The target is 2-phospho-L-lactate guanylyltransferase from Opitutae.

Target sequence: MELVFEVIKQVKGGYVAACRDERIYTQGQDLEELYSNINEALEEAFQGRPKPDPASVKLMVFQELVDAEAS

Starting nanobody (numbered sequentially, like the target): QVQLQESGGGLVAAGGSLRLSCAASGNTDNIRITGWYRQAPGKERELVASIFIGDITDYADSVKGRFTISRDNAKNTVYLAMASLKPEDTAVYYCAAITSRRPHVIIAREESFQYWGQGTQVTVSS

Predicted structure:
Amino acid sequence: MELVFEVIKQVKGGYVAACRDERIYTQGQDLEELYSNINEALEEAFQGRPKPDPASVKLMVFQELVDAEAS
Amino acid sequence: QVQLQESGGGLVAAGGSLRLSCAASGNTDNIRITGWYRQAPGKERELVASIFIGDITDYADSVKGRFTISRDNAKNTVYLAMASLKPEDTAVYYCAAITSRRPHVIIAREESFQYWGQGTQVTVSS
Repeated sequence: MELVFEVIKQVKGGYVAACRDERIYTQGQDLEELYSNINEALEEAFQGRPKPDPASVKLMVFQELVDAEAS
Repeated sequence: QVQLQESGGGLVAAGGSLRLSCAASGNTDNIRITGWYRQAPGKERELVASIFIGDITDYADSVKGRFTISRDNAKNTVYLAMASLKPEDTAVYYCAAITSRRPHVIIAREESFQYWGQGTQVTVSS
């Protein structure tokens, strides 16, 4: 099945990510760290189940326009 | 060591609104996910809403469009705004949190929540 990670690139730097269907949450300081953390999360979440095909894992990337905590 | 204290529960007529608060104290810097669970009599406890750092939120299908989770970091407080309440929303509502010093991977299943409040009753009369 297709898995989608919602990824937010924060104005203050860094990325936060979630796959809501599997309740996976992760983050990274850059995309390389984020991809590594996503791969680790998939290994952990799918222990004892067939791991999803990498081609079926999609990222939807959004950029914050303003820091949500700044006024 | 995190302590969670819920407030804002009560009796409300169907169609009404309530706002629950979950105040966190202790070593709160490592809280990564705060969630609201509810348990009605004779039913299993279910996740209602959750909020991750960066304000990524999720909701149970049964409450989408009626409930809103939000966070005030200055007060270490997470809110659940409940609107258009129905009798089937009657339950004890629990605040729960996942902490991590290394928050690079979190699987947010119920058993992963380490800290729980004592619960607040919400009763929706018809």

Every structure and binding effect described here is computed, not measured.

## Variant 1: S100R

The binder's Ser100, in the CDR3 loop, has no steady contact with the target. Is S100R worth making?

Result: Probably, yes. A gain in binding is predicted, and this variant becomes the parent sequence. Arg100 makes no steady contact either, so the interface offers no clear explanation.

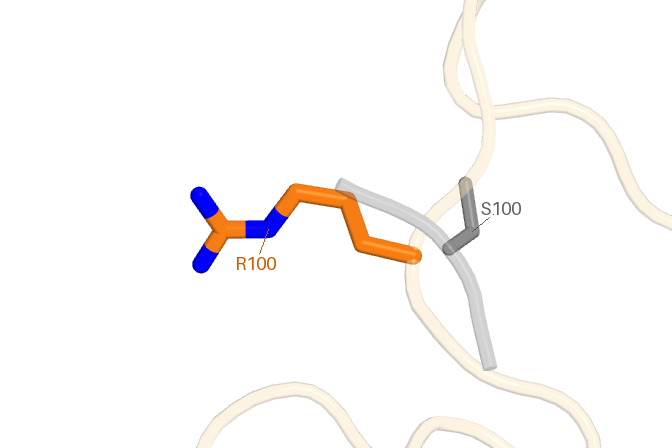
S100R, with no target residue near enough to draw; close-ups show old side chains in gray, new ones in orange and target residues in blue. In every panel, a dashed line is a polar contact in that particular model; only those that persist from model to model count as bonds in the text.

## Variant 2: I33V

Ile33, in the binder's CDR1, rests against the target's Tyr25. What does I33V do to the interaction?

Result: It loosens the modelled interaction, so Ile33 stays. Valine still meets Tyr25, and the binder's Ser50 gains a hydrogen bond to that tyrosine, but its Ile53 loses the target's Val16. The shorter side chain may support the surrounding loops less well.

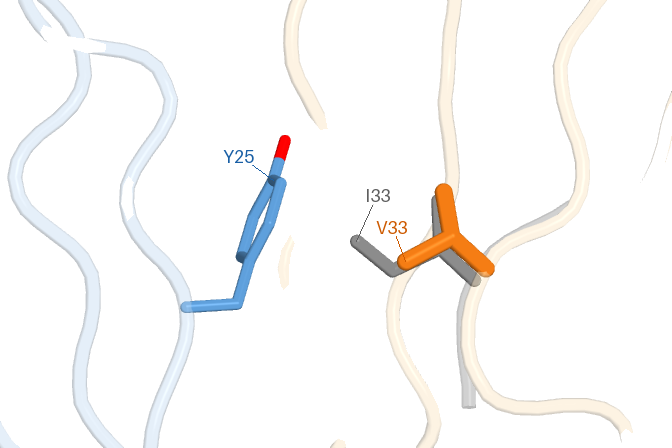
I33V beside the target's Tyr25.

## Variant 3: I107V

The binder's Ile107, in CDR3, touches the target's Ile24, Glu44 and Ala45. Does I107V improve binding?

Result: No, a regression is predicted, and the parent sequence stands. Valine keeps only the Ala45 contact. With one carbon fewer, it seems to fill the space between the target's strand and helix less well in this setting.

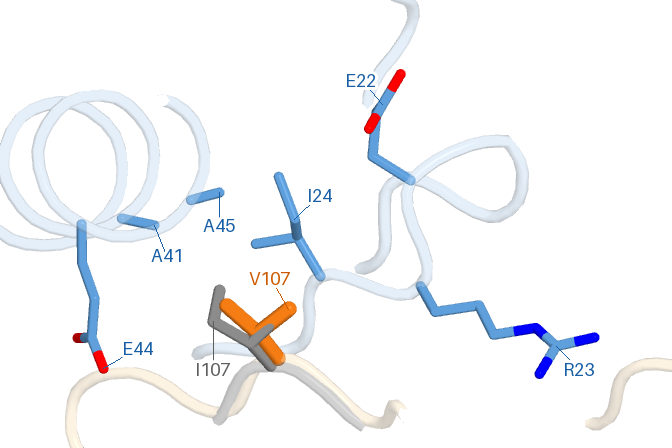
I107V near the target's Ile24, Glu44 and Ala45.

## Variant 4: G54D

Gly54, in the binder's CDR2, grazes the target's Ile8, Gln10 and Val16. True or false: G54D would boost affinity?

Result: False; predicted affinity drops sharply, and Gly54 stays. The complex can no longer be modelled with confidence. Glycine fits tight spaces and unusual backbone angles, so a charged side chain may crowd the target or distort the loop.

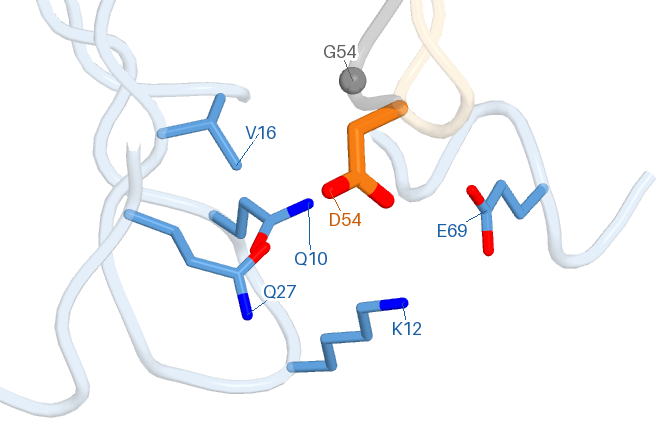
G54D near the target's Gln10 and Val16.

## Variant 5: F52N+R101S

The binder's Phe52, in CDR2, lies against the target's Tyr25 and Thr26, while its Arg101 has no steady partner. Is F52N+R101S worthwhile?

Result: Probably not; binding is predicted to fall, and neither mutation is kept. Asn52 only brushes Tyr25, and Ser101 finds no partner. The binder's Ile56 gains Tyr25 and its Arg109 pairs with Glu22, but contacts with the target's Ile8, Val16 and Ile24 are lost. Removing the aromatic ring is a plausible cause, though untested alone.

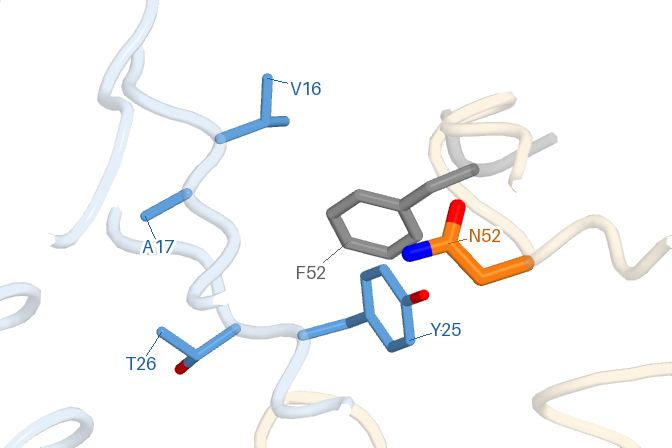
F52N beside the target's Tyr25 and Thr26.

## Variant 6: A108L

Ala108, in the binder's CDR3, forms a backbone hydrogen bond with the target's Arg23 and touches its Tyr25. How does A108L affect the interaction?

Result: It tightens the predicted interaction, and Leu108 joins the parent sequence. Leucine preserves the backbone bond while nestling against both Arg23 and Tyr25, and the binder's Ile53 picks up the target's Gln27. An arginine's stem is largely nonpolar, so the larger side chain probably buries more surface there.

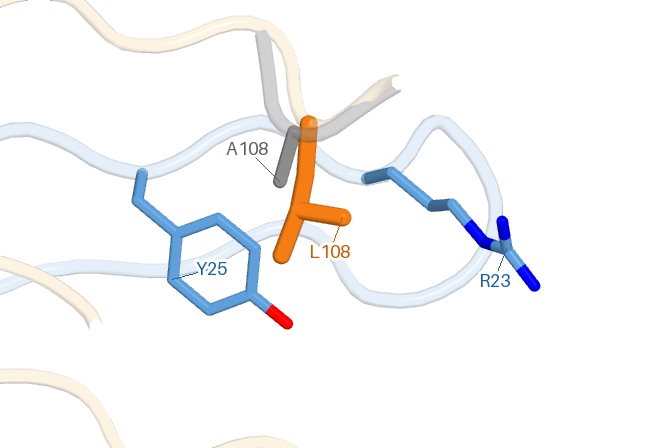
A108L beside the target's Arg23 and Tyr25.

## Variant 7: I56P+R101K+P103I

The binder's Ile56, in CDR2, covers the target's Ile8, Val16, Ala17 and Ala18. In CDR3, Arg101 has no steady contact and Pro103 touches the target's Glu40. Is I56P+R101K+P103I an improvement?

Result: No, a large regression is predicted, and the parent sequence is unchanged. No reliable binding arrangement emerges. Adding one proline and removing another could reshape both loops, and losing Ile56 may uncover a hydrophobic patch, but these effects cannot be separated.

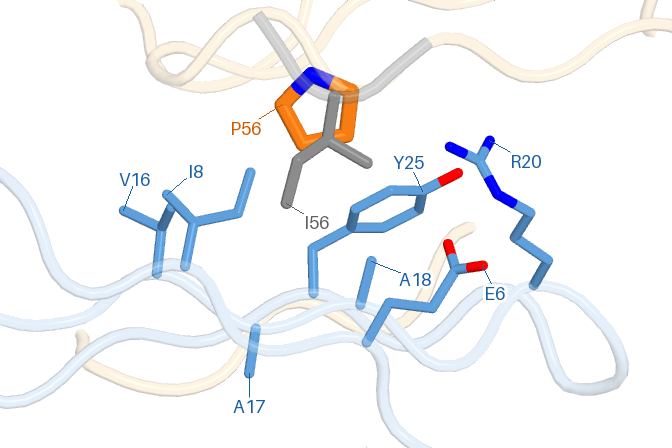
I56P near the target's Ile8, Val16, Ala17 and Ala18.

## Variant 8: I53S

The binder's Ile53, in CDR2, contacts the target's Val16 and Gln27. True or false: I53S would raise affinity?

Result: False; computed affinity goes down, so Ile53 stays. Serine only skims the target's Val16 and Glu69. The binder's Asn73 gains a hydrogen bond to the Glu69 backbone, which apparently cannot make up for the lost nonpolar cover over Val16.

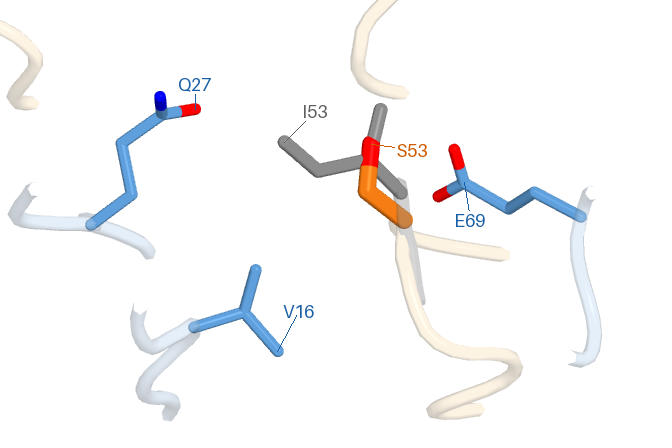
I53S near the target's Val16, Gln27 and Glu69.

## Variant 9: R32V+H104L+I107V

The binder's Arg32, in CDR1, hydrogen-bonds to the target's Gln27. Its His104 touches Gln27 and makes a backbone hydrogen bond with Thr26, while its Ile107 meets Ile24, Glu44 and Ala45. Is R32V+H104L+I107V worth it?

Result: Probably, yes. Stronger binding is predicted, and all three mutations carry forward. Val32 has no steady contact, Leu104 keeps the histidine's contacts, and Val107 retains Glu44 and Ala45. The binder's Arg100 now bonds to Gln27, which its Ile53 leaves. Its Val105 gains the target's Glu40, and its Arg109 forms a salt bridge with Glu44.

Because I107V alone scored as a loss, the gain probably comes from the other mutations or from the combination.

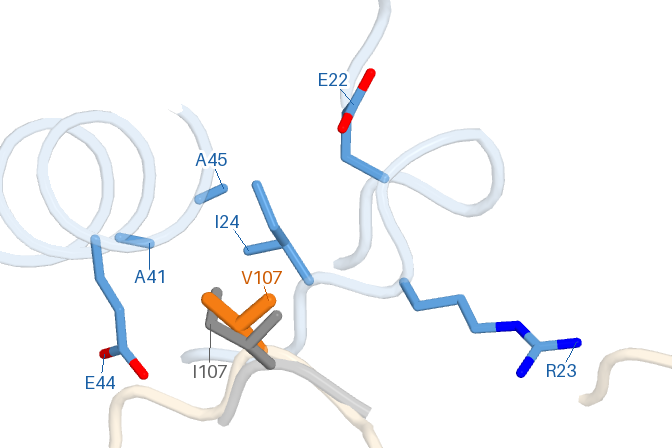
I107V near the target's Ile24, Glu44 and Ala45.

## Variant 10: I56L+L108W

The binder's Ile56 spans the target's Ile8 and Val16 through Ala18. Its Leu108 lies against Arg23 and Tyr25, with a backbone bond to Arg23. What does I56L+L108W do to the interaction?

Result: It greatly loosens the modelled interaction, and both mutations are dropped. Leu56 shifts to the target's Glu6 and Ile8. Trp108 adds a hydrogen bond to the Arg23 backbone but trades Tyr25 for Ile24. The binder's Val32 and Ile106 gain Tyr25, while its Phe52 loses Thr26 and the Glu44 salt bridge disappears. Both replacements are hydrophobic, which suggests a problem of shape at one or both sites.

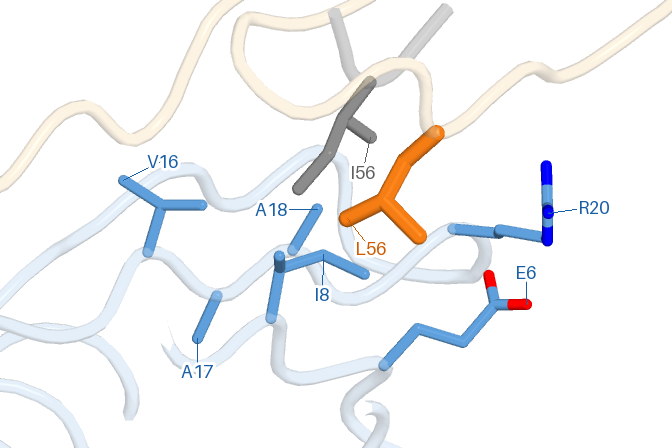
I56L near the target's Glu6, Ile8, Val16 and Ala18.

## Variant 11: I33L+V105I

The binder's Ile33 touches the target's Tyr25, and its Val105, in CDR3, sits against the helix residues Asn37, Glu40 and Ala41. Does I33L+V105I represent an improvement?

Result: Yes, binding is predicted to improve, and this becomes the parent sequence. Both positions keep their partners, and the binder's Ile106 now also leans on Tyr25. A snugger fit around the tyrosine or along the helix is plausible, but neither mutation can be credited alone.

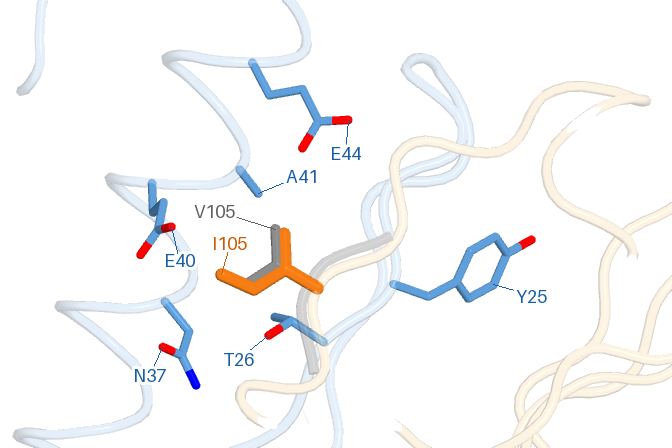
V105I beside the target's Asn37, Glu40 and Ala41.

## Variant 12: S50K

Ser50, in the binder's CDR2, hydrogen-bonds to the target's Tyr25. True or false: S50K would boost affinity?

Result: False; predicted affinity stays about level, and Ser50 is retained. Lysine keeps the hydrogen bond and adds contact with Tyr25, but brings a positive charge near the target's Arg23. The extra contact and the repulsion may cancel.

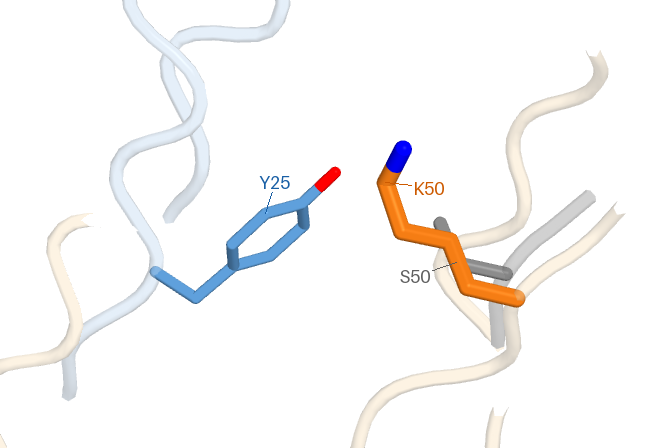
S50K beside the target's Tyr25.

## Variant 13: F52L+I106W

The binder's Phe52 contacts the target's Tyr25 and Thr26. Its Ile106, in CDR3, meets Tyr25 through both its side chain and a backbone hydrogen bond. Is F52L+I106W worth trying?

Result: Probably not; binding is predicted to fall steeply, so the parent sequence stands. The binder cannot be placed with confidence. Removing a ring on one side of Tyr25 and adding a bulkier one on another may disrupt the fit, though either change could be responsible.

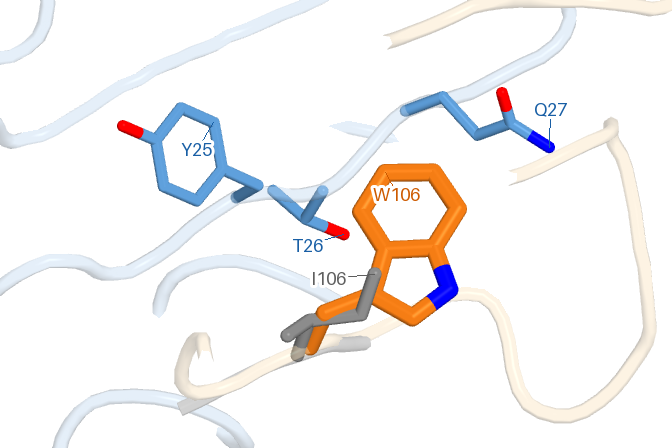
I106W near the target's Tyr25, Thr26 and Gln27.

## Variant 14: L33I+D55P+I106M

The binder's Leu33 and Ile106 both touch the target's Tyr25, and its Asp55, in CDR2, grazes Ala68. What does L33I+D55P+I106M do to the interaction?

Result: It markedly weakens the predicted interaction, and none of the mutations is kept. Ile33 still meets Tyr25, Pro55 skims the target's Ile8, Ala68 and Glu69, and Met106 keeps only its backbone bond to Tyr25. The binder's Phe52 loses Thr26, and its Arg100 loses Gln27. Proline may strain CDR2, and flexible methionine may brace the tyrosine less well.

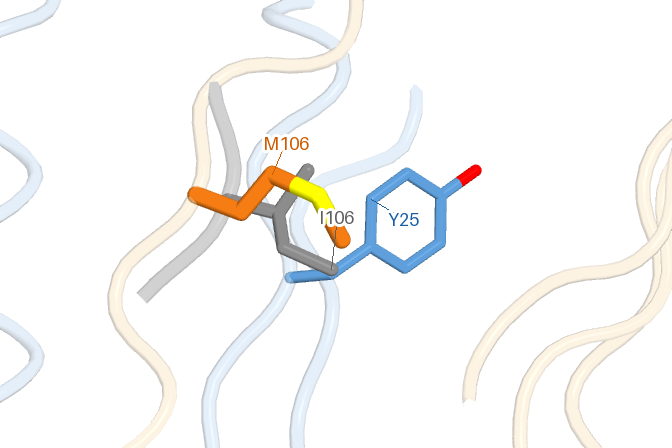
I106M beside the target's Tyr25.

## Variant 15: D55E+L104K

The binder's Asp55 is in slight contact with the target's Ala68. Its Leu104 rests on Gln27 and makes a backbone bond with Thr26. Does D55E+L104K improve binding?

Result: No, a large regression is predicted, and both are discarded. Glu55 brings its negative charge near the target's Glu69. Lys104 loses the Thr26 bond and makes only glancing contacts, and the binder's Arg100 lets go of Gln27. Repulsion and a poorly seated CDR3 could both contribute.

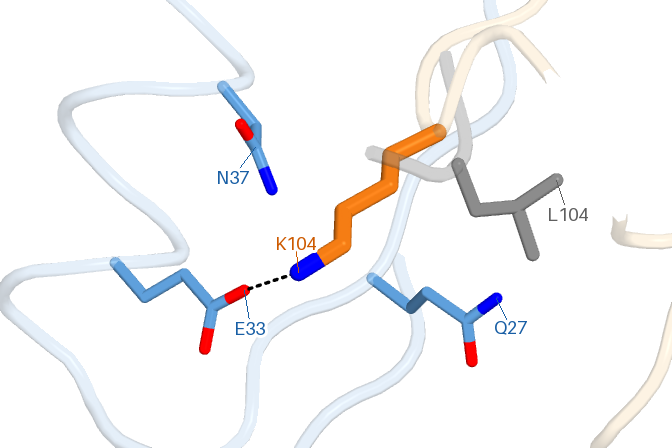
L104K near the target's Gln27, Glu33 and Asn37.

## Variant 16: V107Y

The binder's Val107 touches the target's Glu44 and Ala45. True or false: V107Y would increase affinity?

Result: False; modelled affinity goes down, so Val107 stays. Tyrosine keeps both contacts and adds the target's Ala41, so lost contacts cannot explain this. A large, flat ring may fit this spot less comfortably than a branched aliphatic side chain.

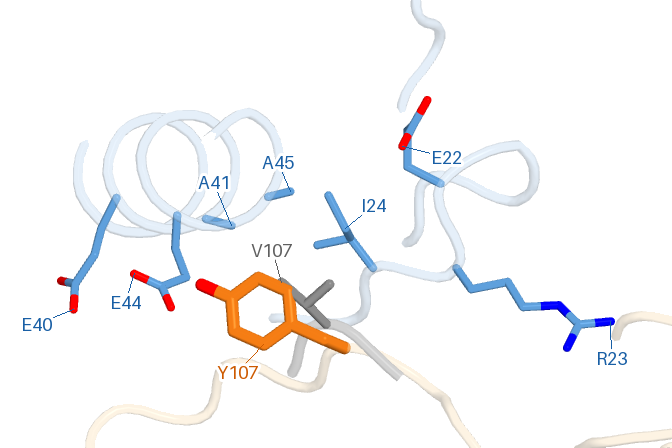
V107Y near the target's Ala41, Glu44 and Ala45.

## Variant 17: D29S+I53L

Asp29, in the binder's CDR1, has no steady contact, while its Ile53 lies against the target's Val16. Is D29S+I53L worth making?

Result: Not for binding; little change is expected, and the parent sequence stands. Ser29 also lacks a steady partner, and Leu53 still covers Val16. Alongside the serine variant at 53, this suggests that nonpolar bulk matters more there than exact branching.

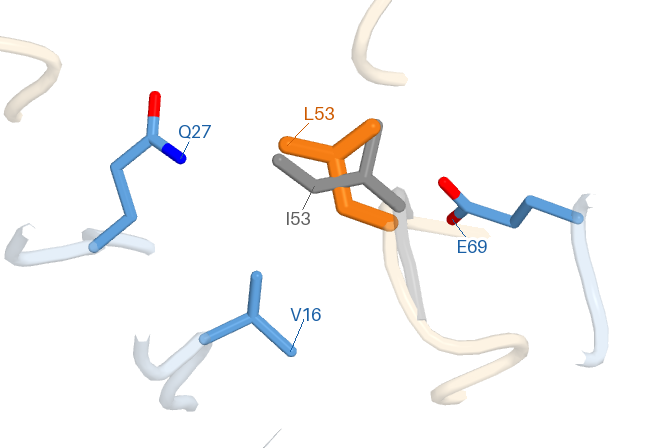
I53L near the target's Val16, Gln27 and Glu69.

## Variant 18: D58P

The binder's Asp58, in CDR2, lies against the target's Arg20 and forms a salt bridge with it. How does D58P change the interaction?

Result: It loosens the computed interaction, so Asp58 stays. Proline touches Arg20 and Tyr25 but cannot pair with a charge. The binder's Leu47 and Val107 gain the target's Arg23 and Ala41, respectively, yet these contacts apparently do not replace the salt bridge.

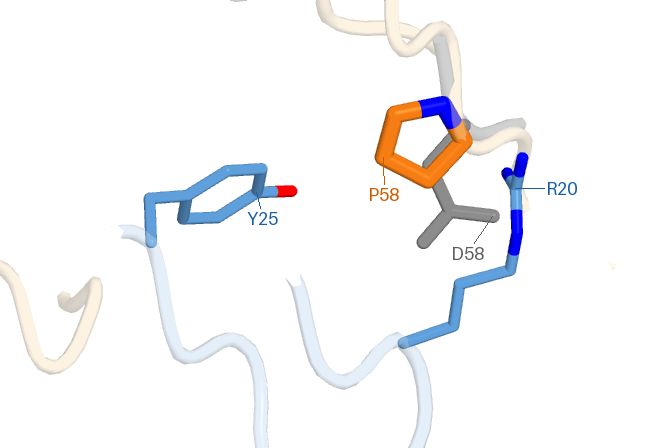
D58P beside the target's Arg20 and Tyr25.

## Variant 19: I56E

The binder's Ile56 sits over the target's Ile8, Val16, Ala17 and Ala18. Is I56E an improvement?

Result: No, a regression is predicted, and Ile56 stays. Glutamate keeps only Ala18, and the binder's Asp58 loses its salt bridge with Arg20. A charged side chain is probably a poor match for this nonpolar patch.

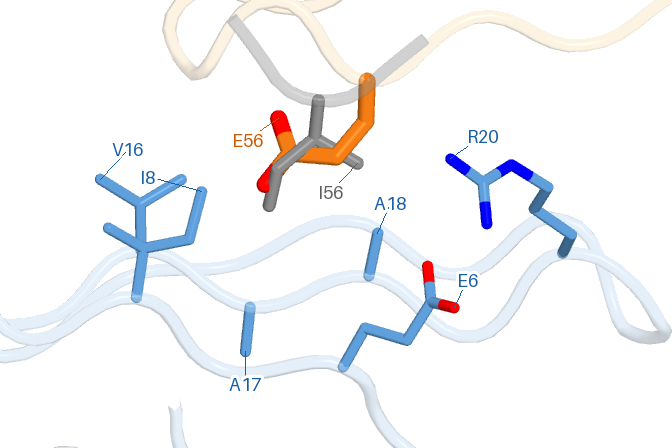
I56E near the target's Ile8, Val16, Ala18 and Arg20.

## What the predictions favor

The best design is variant 11, carrying R32V+I33L+S100R+H104L+V105I+I107V+A108L. Its interface is modelled with confidence, and it is predicted to bind far better than the starting nanobody.

Final sequence: QVQLQESGGGLVAAGGSLRLSCAASGNTDNIVLTGWYRQAPGKERELVASIFIGDITDYADSVKGRFTISRDNAKNTVYLAMASLKPEDTAVYYCAAITRRRPLIIVLREESFQYWGQGTQVTVSS

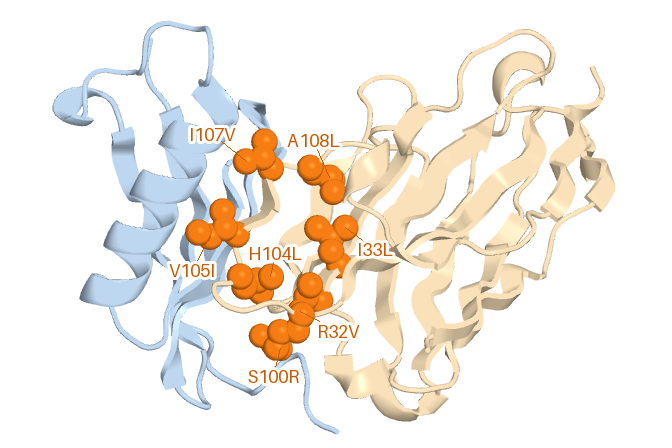
The final complex, with the target in pale blue, the binder in pale orange and the side chains that differ from the start as orange spheres.

The predictions favor a binder built around the target's Arg23 to Gln27 strand. Binder positions 104, 106 and 108 hold it through backbone hydrogen bonds, while Leu33, Phe52, Ile106 and Leu108 surround Tyr25 and Ser50 hydrogen-bonds to it. Leucine at 108 is the best-isolated gain with a visible explanation. Arginine at 100 is also favored, although its bond to Gln27 appears only alongside other mutations.

On either side, the target appears to want medium-sized aliphatic side chains. The binder's Ile105 and Val107 line the helix from Asn37 to Ala45, isoleucine or leucine at 53 covers Val16, and Ile56 fits the patch around Ile8 and Ala18. The predictions also favor keeping glycine at 54 and an aspartate at 58 to pair with the target's Arg20.

They argue against polar replacements at binder positions 53 and 56, aspartate at 54, valine at 33 and tyrosine at 107. Every variant with a new CDR2 proline, a tryptophan at 106 or 108, or a replaced Phe52 also fares worse, though most of these changes come with other mutations. Like charges near the target's Arg23 or Glu69 bring no predicted benefit.